Scientist: The target is an EthD family reductase from Actinomycetes: MIKVVAVIRRKPGLSREEFLRFWQEEHPALVLALPGLRGYRQNPAVEHRKQWPWDGSAELWFDDVRAVKAAFDSPEAGPLRAHEEHFIEALEWFLASETELLPPTPTA

The starting binder is a nanobody: QVQLVESGGGLVRTGGSLRLSCAASGSSDSILLTKWYRQAPGLQREWIATITNTGLAVYASSVEGRFTGSRENEETVYLYLNNLEPEDTAVYYCEVLYYRTRRSYWGQGTQVTVSS

Modelled complex:
């Protein structure tokens, strides 16, 4: 499996609450429509006195690099990118392979 | 089995309006989003709008400002076609994508004809 790792910064003038409404409430349906998507996580930066360089990250799993290209070249990517223009100022991404060394332990 | 019914097409004059509907039933799965497409004679099918399960609507630039999509309920969406032009003449299709199965289904289409 290949993972798309993306970090995002919200547009100036958006509160954290407004940003999370766009990203966590409205955006997921558009991402979930991408062909070949095997997993999806959003990681909003927690509120903290330290100023974080990004407002959050997203992780998207696909079978391979070819599947990533097919997804983001698909018609479904159009509405997804159009929606991002409403709330994202900057997005950086890379493709990663994952090695799980210690699985996260669920909290009871 | 999933049944998907499109309706509301017809003949209108330039500048006129229509309301299309897309109703899906027969699945225990939840709808993730509904997409609208159109196909004019001799052309490829064109995506024109997507309405998500939360009611977010996204449009192709060719129809933005004239067409409005809305979700009535979990099964039914509308597409309001305003200020219609002869170039909008096409068969209009909806496609419904289900959330858990990630399967999609298409309707048979509804004809929109815009006369001068």
């Amino acid at each position: 499996m290949i993972k798309v790792v993306a970090v995002i910064r919200r547009k100036p003038g958006l509160s954290r609450e407004e940003f999370l409404r766009f990203w966590q409430e409205e955006h997921p349906a558009l991402v979930l429509a991408l062909p070949g998507l095997r997993g999806y996580r959003q990681n909003p930066a927690v509120e903290h006195r330290k100023q974080w360089p990004w407002d959050g990250s997203a992780e998207l799993w696909f079978d391979d690099v070819r599947a990533v290209k097919a997804a983001f070249d698909s018609p479904e990517a159009g509405p997804l990118r159009a929606h991002e223009e409403h709330f994202i100022e900057a997005l950086e991404w890379f493709l990663a392979s994952e090695t799980e060394l210690l699985p996260p332990t669920p909290t009871a | 089995q999933v049944q998907l019914v499109e309706s509301g097409g017809g003949l209108v004059r330039t500048g006129g309006s229509l309301r299309l509907s897309c109703a899906a039933s027969g699945s225990s799965d939840s709808i993730l989003l509904t997409k609208w497409y159109r196909q004019a004679p001799g052309l490829q099918r064109e995506w024109i709008a997507t309405i998500t399960n939360t009611g977010l609507a996204v449009y192709a630039s060719s129809v933005e400002g004239r067409f409005t999509g809305s979700r009535e309920n979990e099964e039914t969406v509308y597409l309001y076609l305003n200020n219609l032009e002869p170039e909008d003449t096409a068969v209009y299709y909806c496609e419904v994508l289900y959330y858990r199965t990630r399967r999609s289904y298409w309707g048979q289409g509804t004809q929109v004809t815009v006369s001068s």

Where do they meet?

Colleague: Nothing here is measured; all structures and effects on binding are a model's predictions. Numbering runs sequentially along each chain, without an antibody scheme. The site is mostly helical, with nonpolar Ala29, Leu30, Leu32, Ala33 and Pro79 alongside polar Glu25, Glu26, Glu76 and His83.

Binder Leu32, Thr52, Leu97 and Tyr99 cover the target's stretch from Ala29 to Ala33. Binder Leu56 rests against target Glu26, Leu30 and His83, while binder Val58 and framework Trp47 meet target Pro79. Binder Lys35 forms a salt bridge with target Glu76, and binder Arg102 hydrogen-bonds to the backbone of target Leu32.

Scientist: How would valine in place of Tyr99, in CDR3, change the binder's engagement with the target?

Colleague: It is predicted to weaken engagement. The tyrosine lies against target Leu32, and with valine the model cannot place the binder reliably. A short branched side chain may fail to cover the leucine as a ring does. The starting design remains the baseline, the best so far, on which each trial builds.

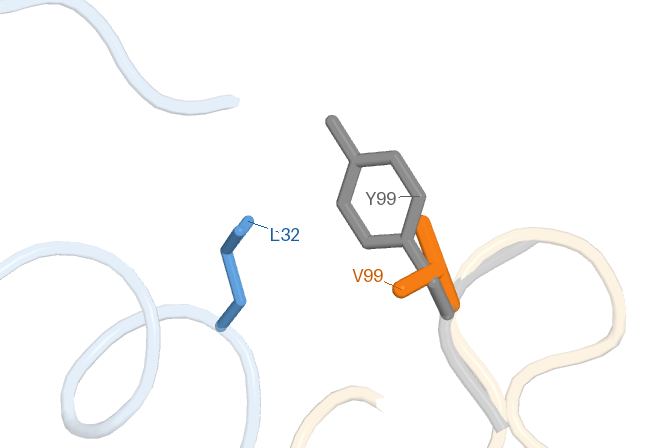
Valine (orange) in place of binder Tyr99 (gray) near target Leu32 (blue), with the variant laid onto the earlier pose. The close-ups each come from a single predicted structure, whose polar contacts are dashed; only those that persist from model to model count as bonds in the text.

Scientist: Does serine in place of Asn53, in CDR2, weaken the interaction?

Colleague: Yes, the modelled interaction is far weaker. Asn53 only grazes target Ala29, yet the serine variant has no dependable pose. So light a contact does not explain the loss.

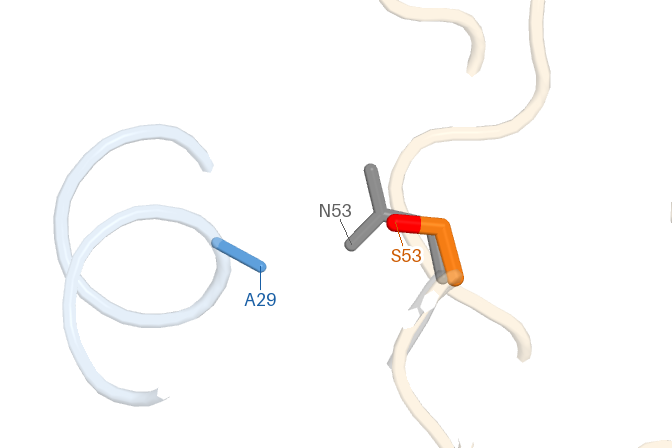
Serine in place of binder Asn53 near target Ala29, with the variant laid onto the earlier pose.

Scientist: Does serine in place of the neighbouring Thr54 weaken or strengthen the binder's grip?

Colleague: Neither, the predicted grip is essentially unchanged. Both side chains just brush target Glu25 and Glu26. Serine keeps the hydroxyl and drops a methyl group, which appears to contribute little at this acidic patch. The baseline keeps threonine.

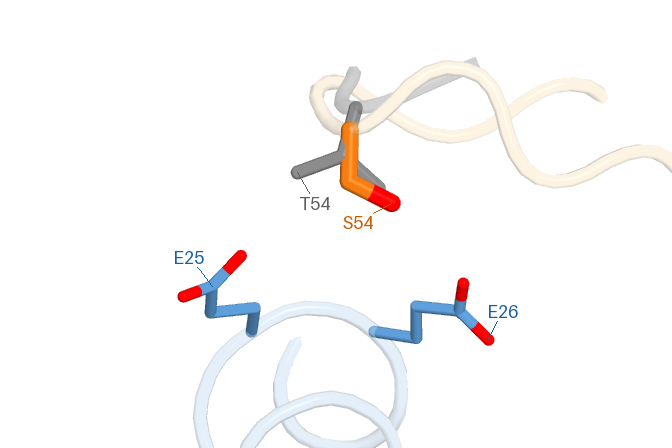
Serine in place of binder Thr54, beside target Glu25 and Glu26.

Scientist: Predict the direction in which tyrosine in place of the binder's Leu32, in CDR1, shifts affinity.

Colleague: Downward; affinity is expected to drop sharply. The leucine fits against target Ala29 and Leu32, whereas tyrosine leaves the binder's position uncertain. A longer, rigid side chain with a polar tip may fit poorly on that nonpolar surface.

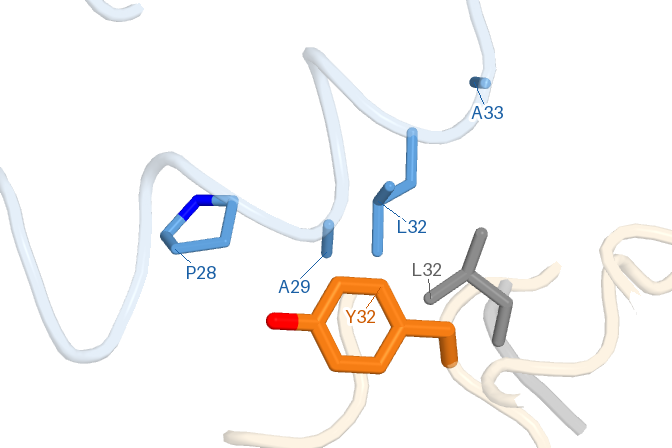
Tyrosine in place of binder Leu32, with target Pro28, Ala29, Leu32 and Ala33.

Scientist: Does the variant with methionine in place of Leu97, in CDR3, bind less well than the baseline?

Colleague: No, it is predicted to bind better. Methionine keeps leucine's contact with target Ala33, and binder Leu32 now reaches that alanine too. The longer, flexible chain may let the loops settle more closely around this small nonpolar residue. Met97 joins the baseline.

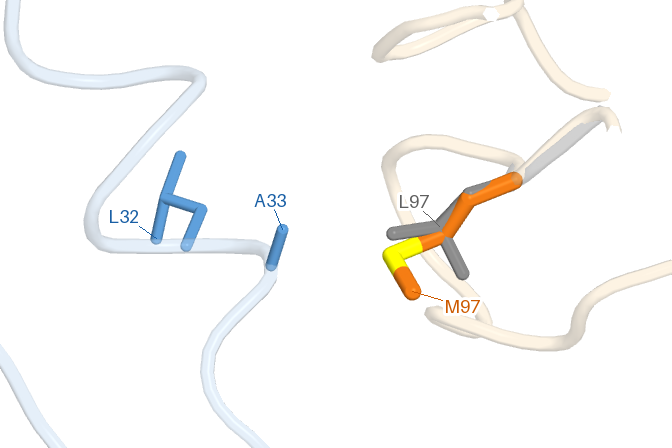
Methionine in place of binder Leu97, with target Leu32 and Ala33.

Scientist: Is valine in place of Thr52, in CDR2, bad news for binding?

Colleague: Yes, very bad news in the prediction. Threonine sits against target Ala29 and Leu30; with valine the binder adopts a different pose, and the residue meets target Ala29 and Leu32. The two side chains are nearly the same shape, so the hydroxyl may matter, although the contacts show no hydrogen bond from it to the target.

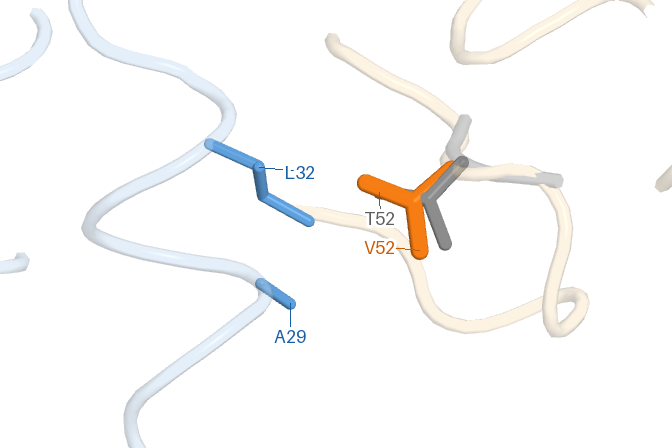
Valine in place of binder Thr52 near target Ala29 and Leu32, with the old binder laid onto the new pose.

Scientist: How would valine in place of the new Met97 change engagement?

Colleague: It weakens the computed engagement. Methionine reaches target Ala33, but valine makes no lasting contact with the target, and binder Arg102 loses the packing against target Leu37 that it has in the baseline. Valine is probably too short for a gap that both leucine and methionine span. Met97 stays.

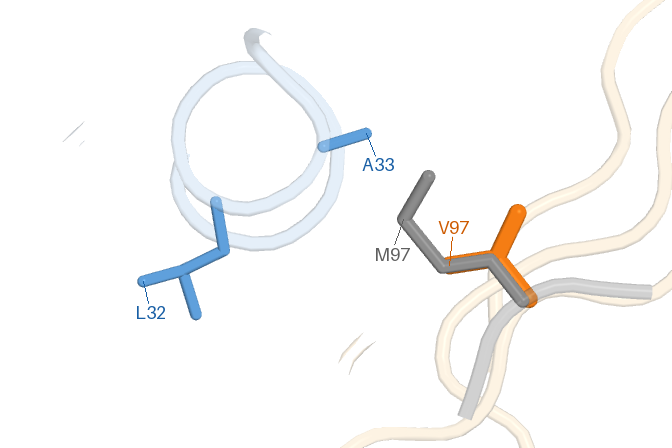
Valine in place of binder Met97, with target Leu32 and Ala33.

Scientist: Does phenylalanine in place of Leu33, in CDR1, weaken the interaction?

Colleague: Yes, it is predicted to weaken it greatly. The leucine only skims target Ala29, Leu30 and Ala33, and with phenylalanine no convincing arrangement emerges. Light contact need not mean spare room: the ring may crowd the helix or disturb its own loop.

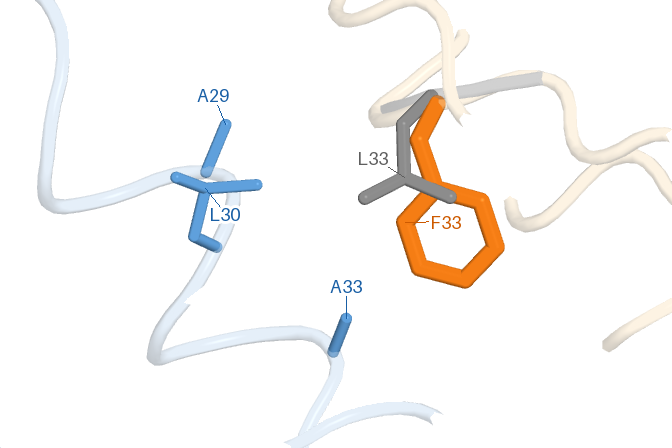
Phenylalanine in place of binder Leu33, with target Ala29, Leu30 and Ala33.

Scientist: Does isoleucine in place of Arg102, in CDR3, weaken or strengthen the grip?

Colleague: It weakens the modelled grip severely. In the current baseline, arginine lies against target Leu37, in a loop, and hydrogen-bonds to its backbone. The isoleucine variant cannot be placed with confidence. Its side chain is shorter and cannot donate a hydrogen bond, so it plausibly removes an anchor.

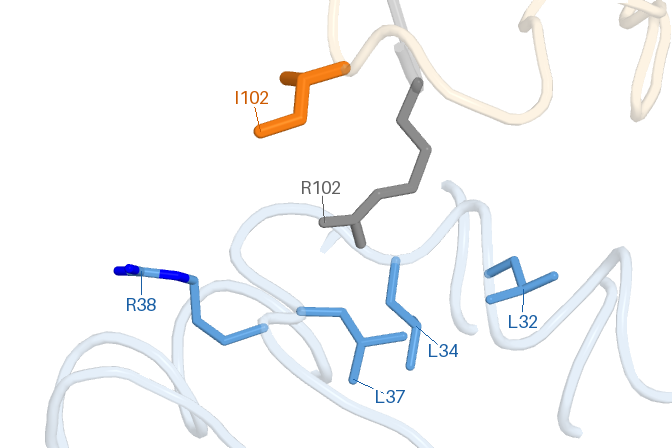
Isoleucine in place of binder Arg102 near target Leu32, Leu34, Leu37 and Arg38, with the variant laid onto the earlier pose.

Scientist: Predict which way valine in place of the binder's Leu32 shifts affinity.

Colleague: Downward; predicted affinity falls steeply. This leucine now spans target Ala29, Leu32 and Ala33, while valine gives no reliable pose. Since the smaller valine and the larger tyrosine both fare badly, the position seems to need leucine's particular reach and shape.

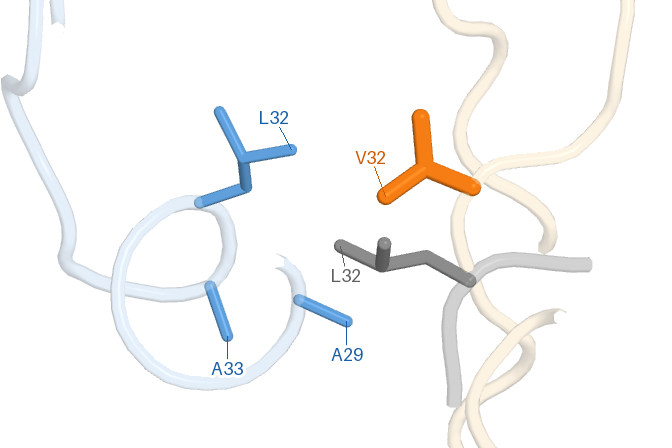
Valine in place of binder Leu32, with target Ala29, Leu32 and Ala33.

Scientist: Does the variant with tyrosine in place of Thr54 bind less well than the baseline?

Colleague: Yes, it is expected to bind less well. Where threonine hardly reaches target Glu25 and Glu26, tyrosine presses against both and hydrogen-bonds to Glu25. Those added contacts do not explain the decline. One possibility is that shielding charged glutamates from water costs more than the contacts return.

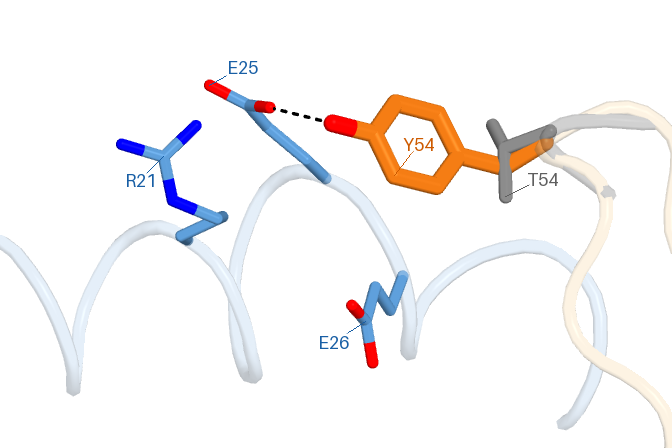
Tyrosine in place of binder Thr54, with target Arg21, Glu25 and Glu26.

Scientist: Is isoleucine in place of Thr52 bad news for binding?

Colleague: Yes, the computed loss is large. Threonine's fit against target Ala29 and Leu30 gives way to an uncertain pose. Isoleucine, like valine, keeps the branch near the backbone but lacks the hydroxyl, so branching alone appears insufficient.

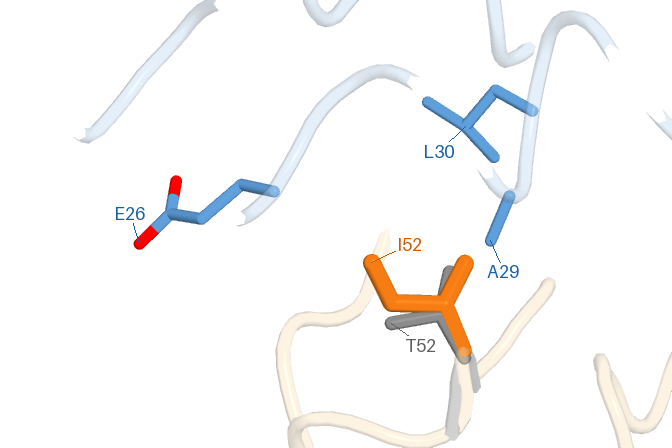
Isoleucine in place of binder Thr52 near target Glu26, Ala29 and Leu30, with the variant laid onto the earlier pose.

Scientist: How would methionine in place of Thr52 change engagement?

Colleague: It greatly weakens predicted engagement. Again, no trustworthy pose replaces the one with threonine on target Ala29 and Leu30. Nonpolar replacements do badly whether branched or flexible, which suggests that a small, hydroxyl-bearing residue helps hold CDR2 in a suitable shape.

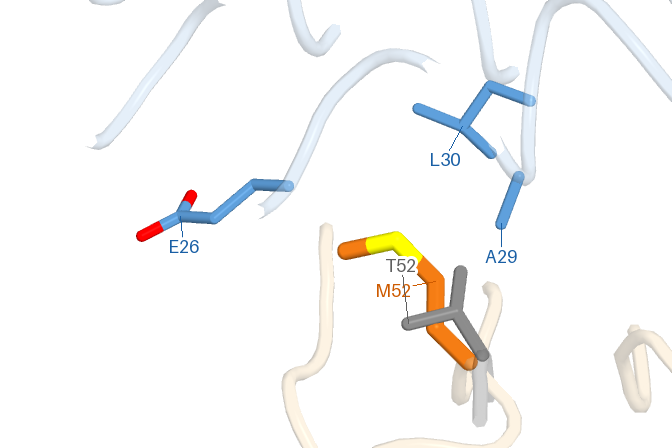
Methionine in place of binder Thr52, with target Glu26, Ala29 and Leu30.

Scientist: Does phenylalanine in place of Val58, in CDR2, weaken the interaction?

Colleague: No, the modelled interaction tightens. Valine meets only target Pro79, while phenylalanine also reaches Leu30, Ala82 and His83. The ring probably fills a largely nonpolar space between the two helical stretches. Elsewhere, binder Thr54 settles against target Glu26, and binder Leu32 loses its packing against target Ala33. Phe58 joins Met97 in the baseline.

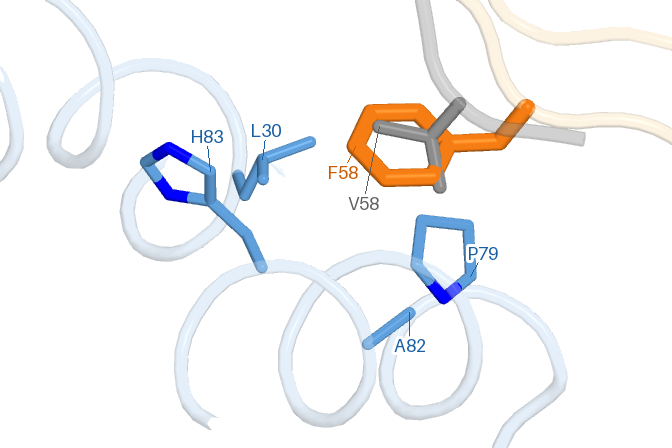
Phenylalanine in place of binder Val58, with target Leu30, Pro79, Ala82 and His83.

Scientist: Does tryptophan in place of Thr54 weaken or strengthen the grip?

Colleague: It weakens the predicted grip. Threonine now rests on target Glu26; tryptophan covers both Glu25 and Glu26 and hydrogen-bonds to the backbone of Glu25. As in the tyrosine trial, more contact accompanies a poorer result. With serine tolerated, the likely lesson is that a small polar residue suits these glutamates better than a bulky ring.

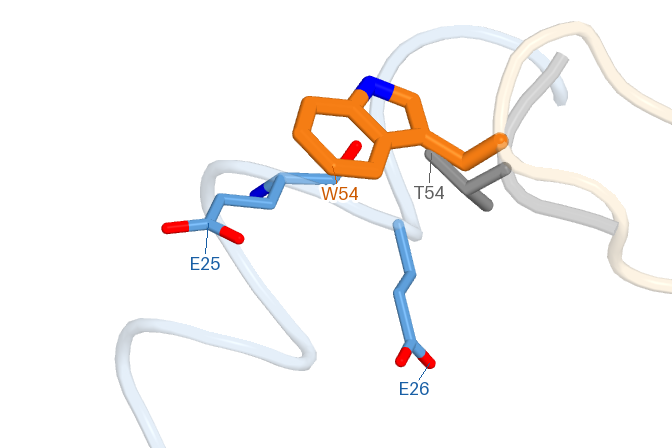
Tryptophan in place of binder Thr54, with target Glu25 and Glu26.

Scientist: Predict the direction in which glycine in place of Arg102 shifts affinity.

Colleague: Downward; a large drop is expected. In this baseline, arginine lies against target Leu32 and Leu37 and hydrogen-bonds to the backbone of each. With glycine the binder sits differently, and the residue merely brushes target His86. Removing the side chain eliminates those bonds and may also loosen CDR3.

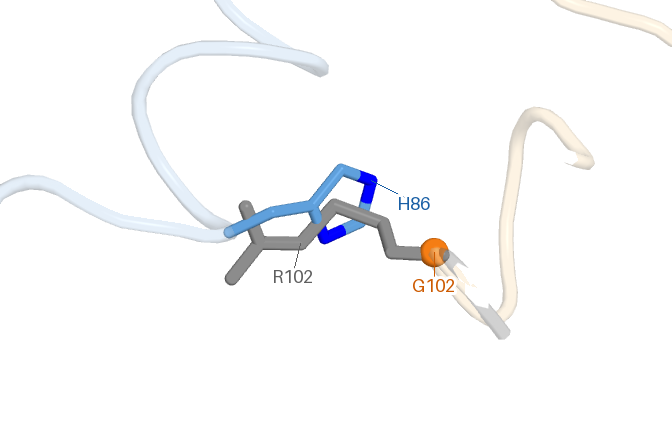
Glycine in place of binder Arg102 near target His86, with the old binder laid onto the new pose.

Scientist: Does the variant with threonine in place of Arg102 bind less well than the baseline?

Colleague: Yes, far less well in the prediction. Arginine's hold on target Leu32 and Leu37 disappears, and threonine keeps no consistent contact with the target. It can form hydrogen bonds but presumably cannot reach. Together with isoleucine and glycine, this suggests that the position needs both length and hydrogen-bond donors.

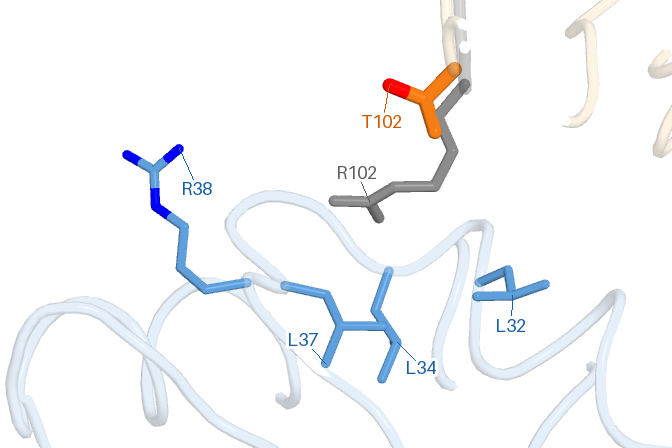
Threonine in place of binder Arg102, with target Leu32, Leu34, Leu37 and Arg38.

Scientist: Which design comes out best overall?

Colleague: The one with methionine in place of Leu97 and phenylalanine in place of Val58. It is predicted to bind far better than the start, and its interface is modelled with confidence. Its sequence is: QVQLVESGGGLVRTGGSLRLSCAASGSSDSILLTKWYRQAPGLQREWIATITNTGLAFYASSVEGRFTGSRENEETVYLYLNNLEPEDTAVYYCEVMYYRTRRSYWGQGTQVTVSS

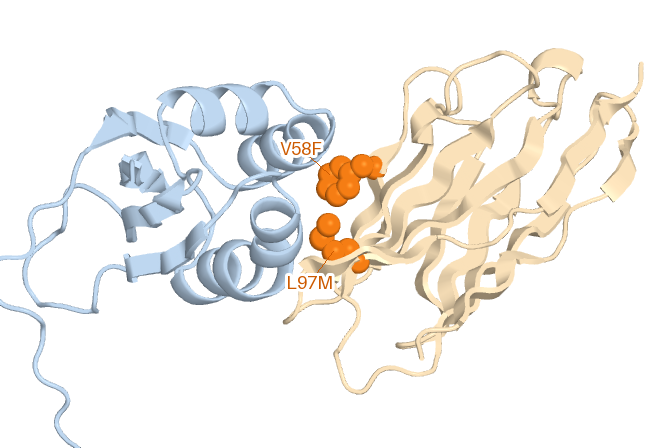
The whole final complex, with the target pale blue, the binder pale orange, and binder Phe58 and Met97 as orange spheres.

Scientist: What does this target want from a binder?

Colleague: The predictions favor closely fitted nonpolar side chains over the helices. That means an aromatic ring at binder position 58, reaching target Leu30, Pro79, Ala82 and His83, and a long, flexible methionine at 97, reaching target Ala33. Binder Leu32, Leu33 and Tyr99 together cover target Ala29, Leu32 and Ala33.

Among the polar residues, they favor arginine at 102, bonding to the backbone of target Leu32 and Leu37, threonine at 52, asparagine at 53, and a small threonine or serine at 54 beside the glutamates. Binder Lys35 keeps its salt bridge to target Glu76, and binder Leu56 stays against target Glu26 and His83, though no trial tests either.

The predictions argue against shortening the side chains at binder positions 32, 53, 97, 99 or 102, making 52 nonpolar, or putting aromatic rings at 32, 33 or 54. Added bulk is favored where it appears to fill nonpolar space, and extra contacts alone do not ensure better predicted binding.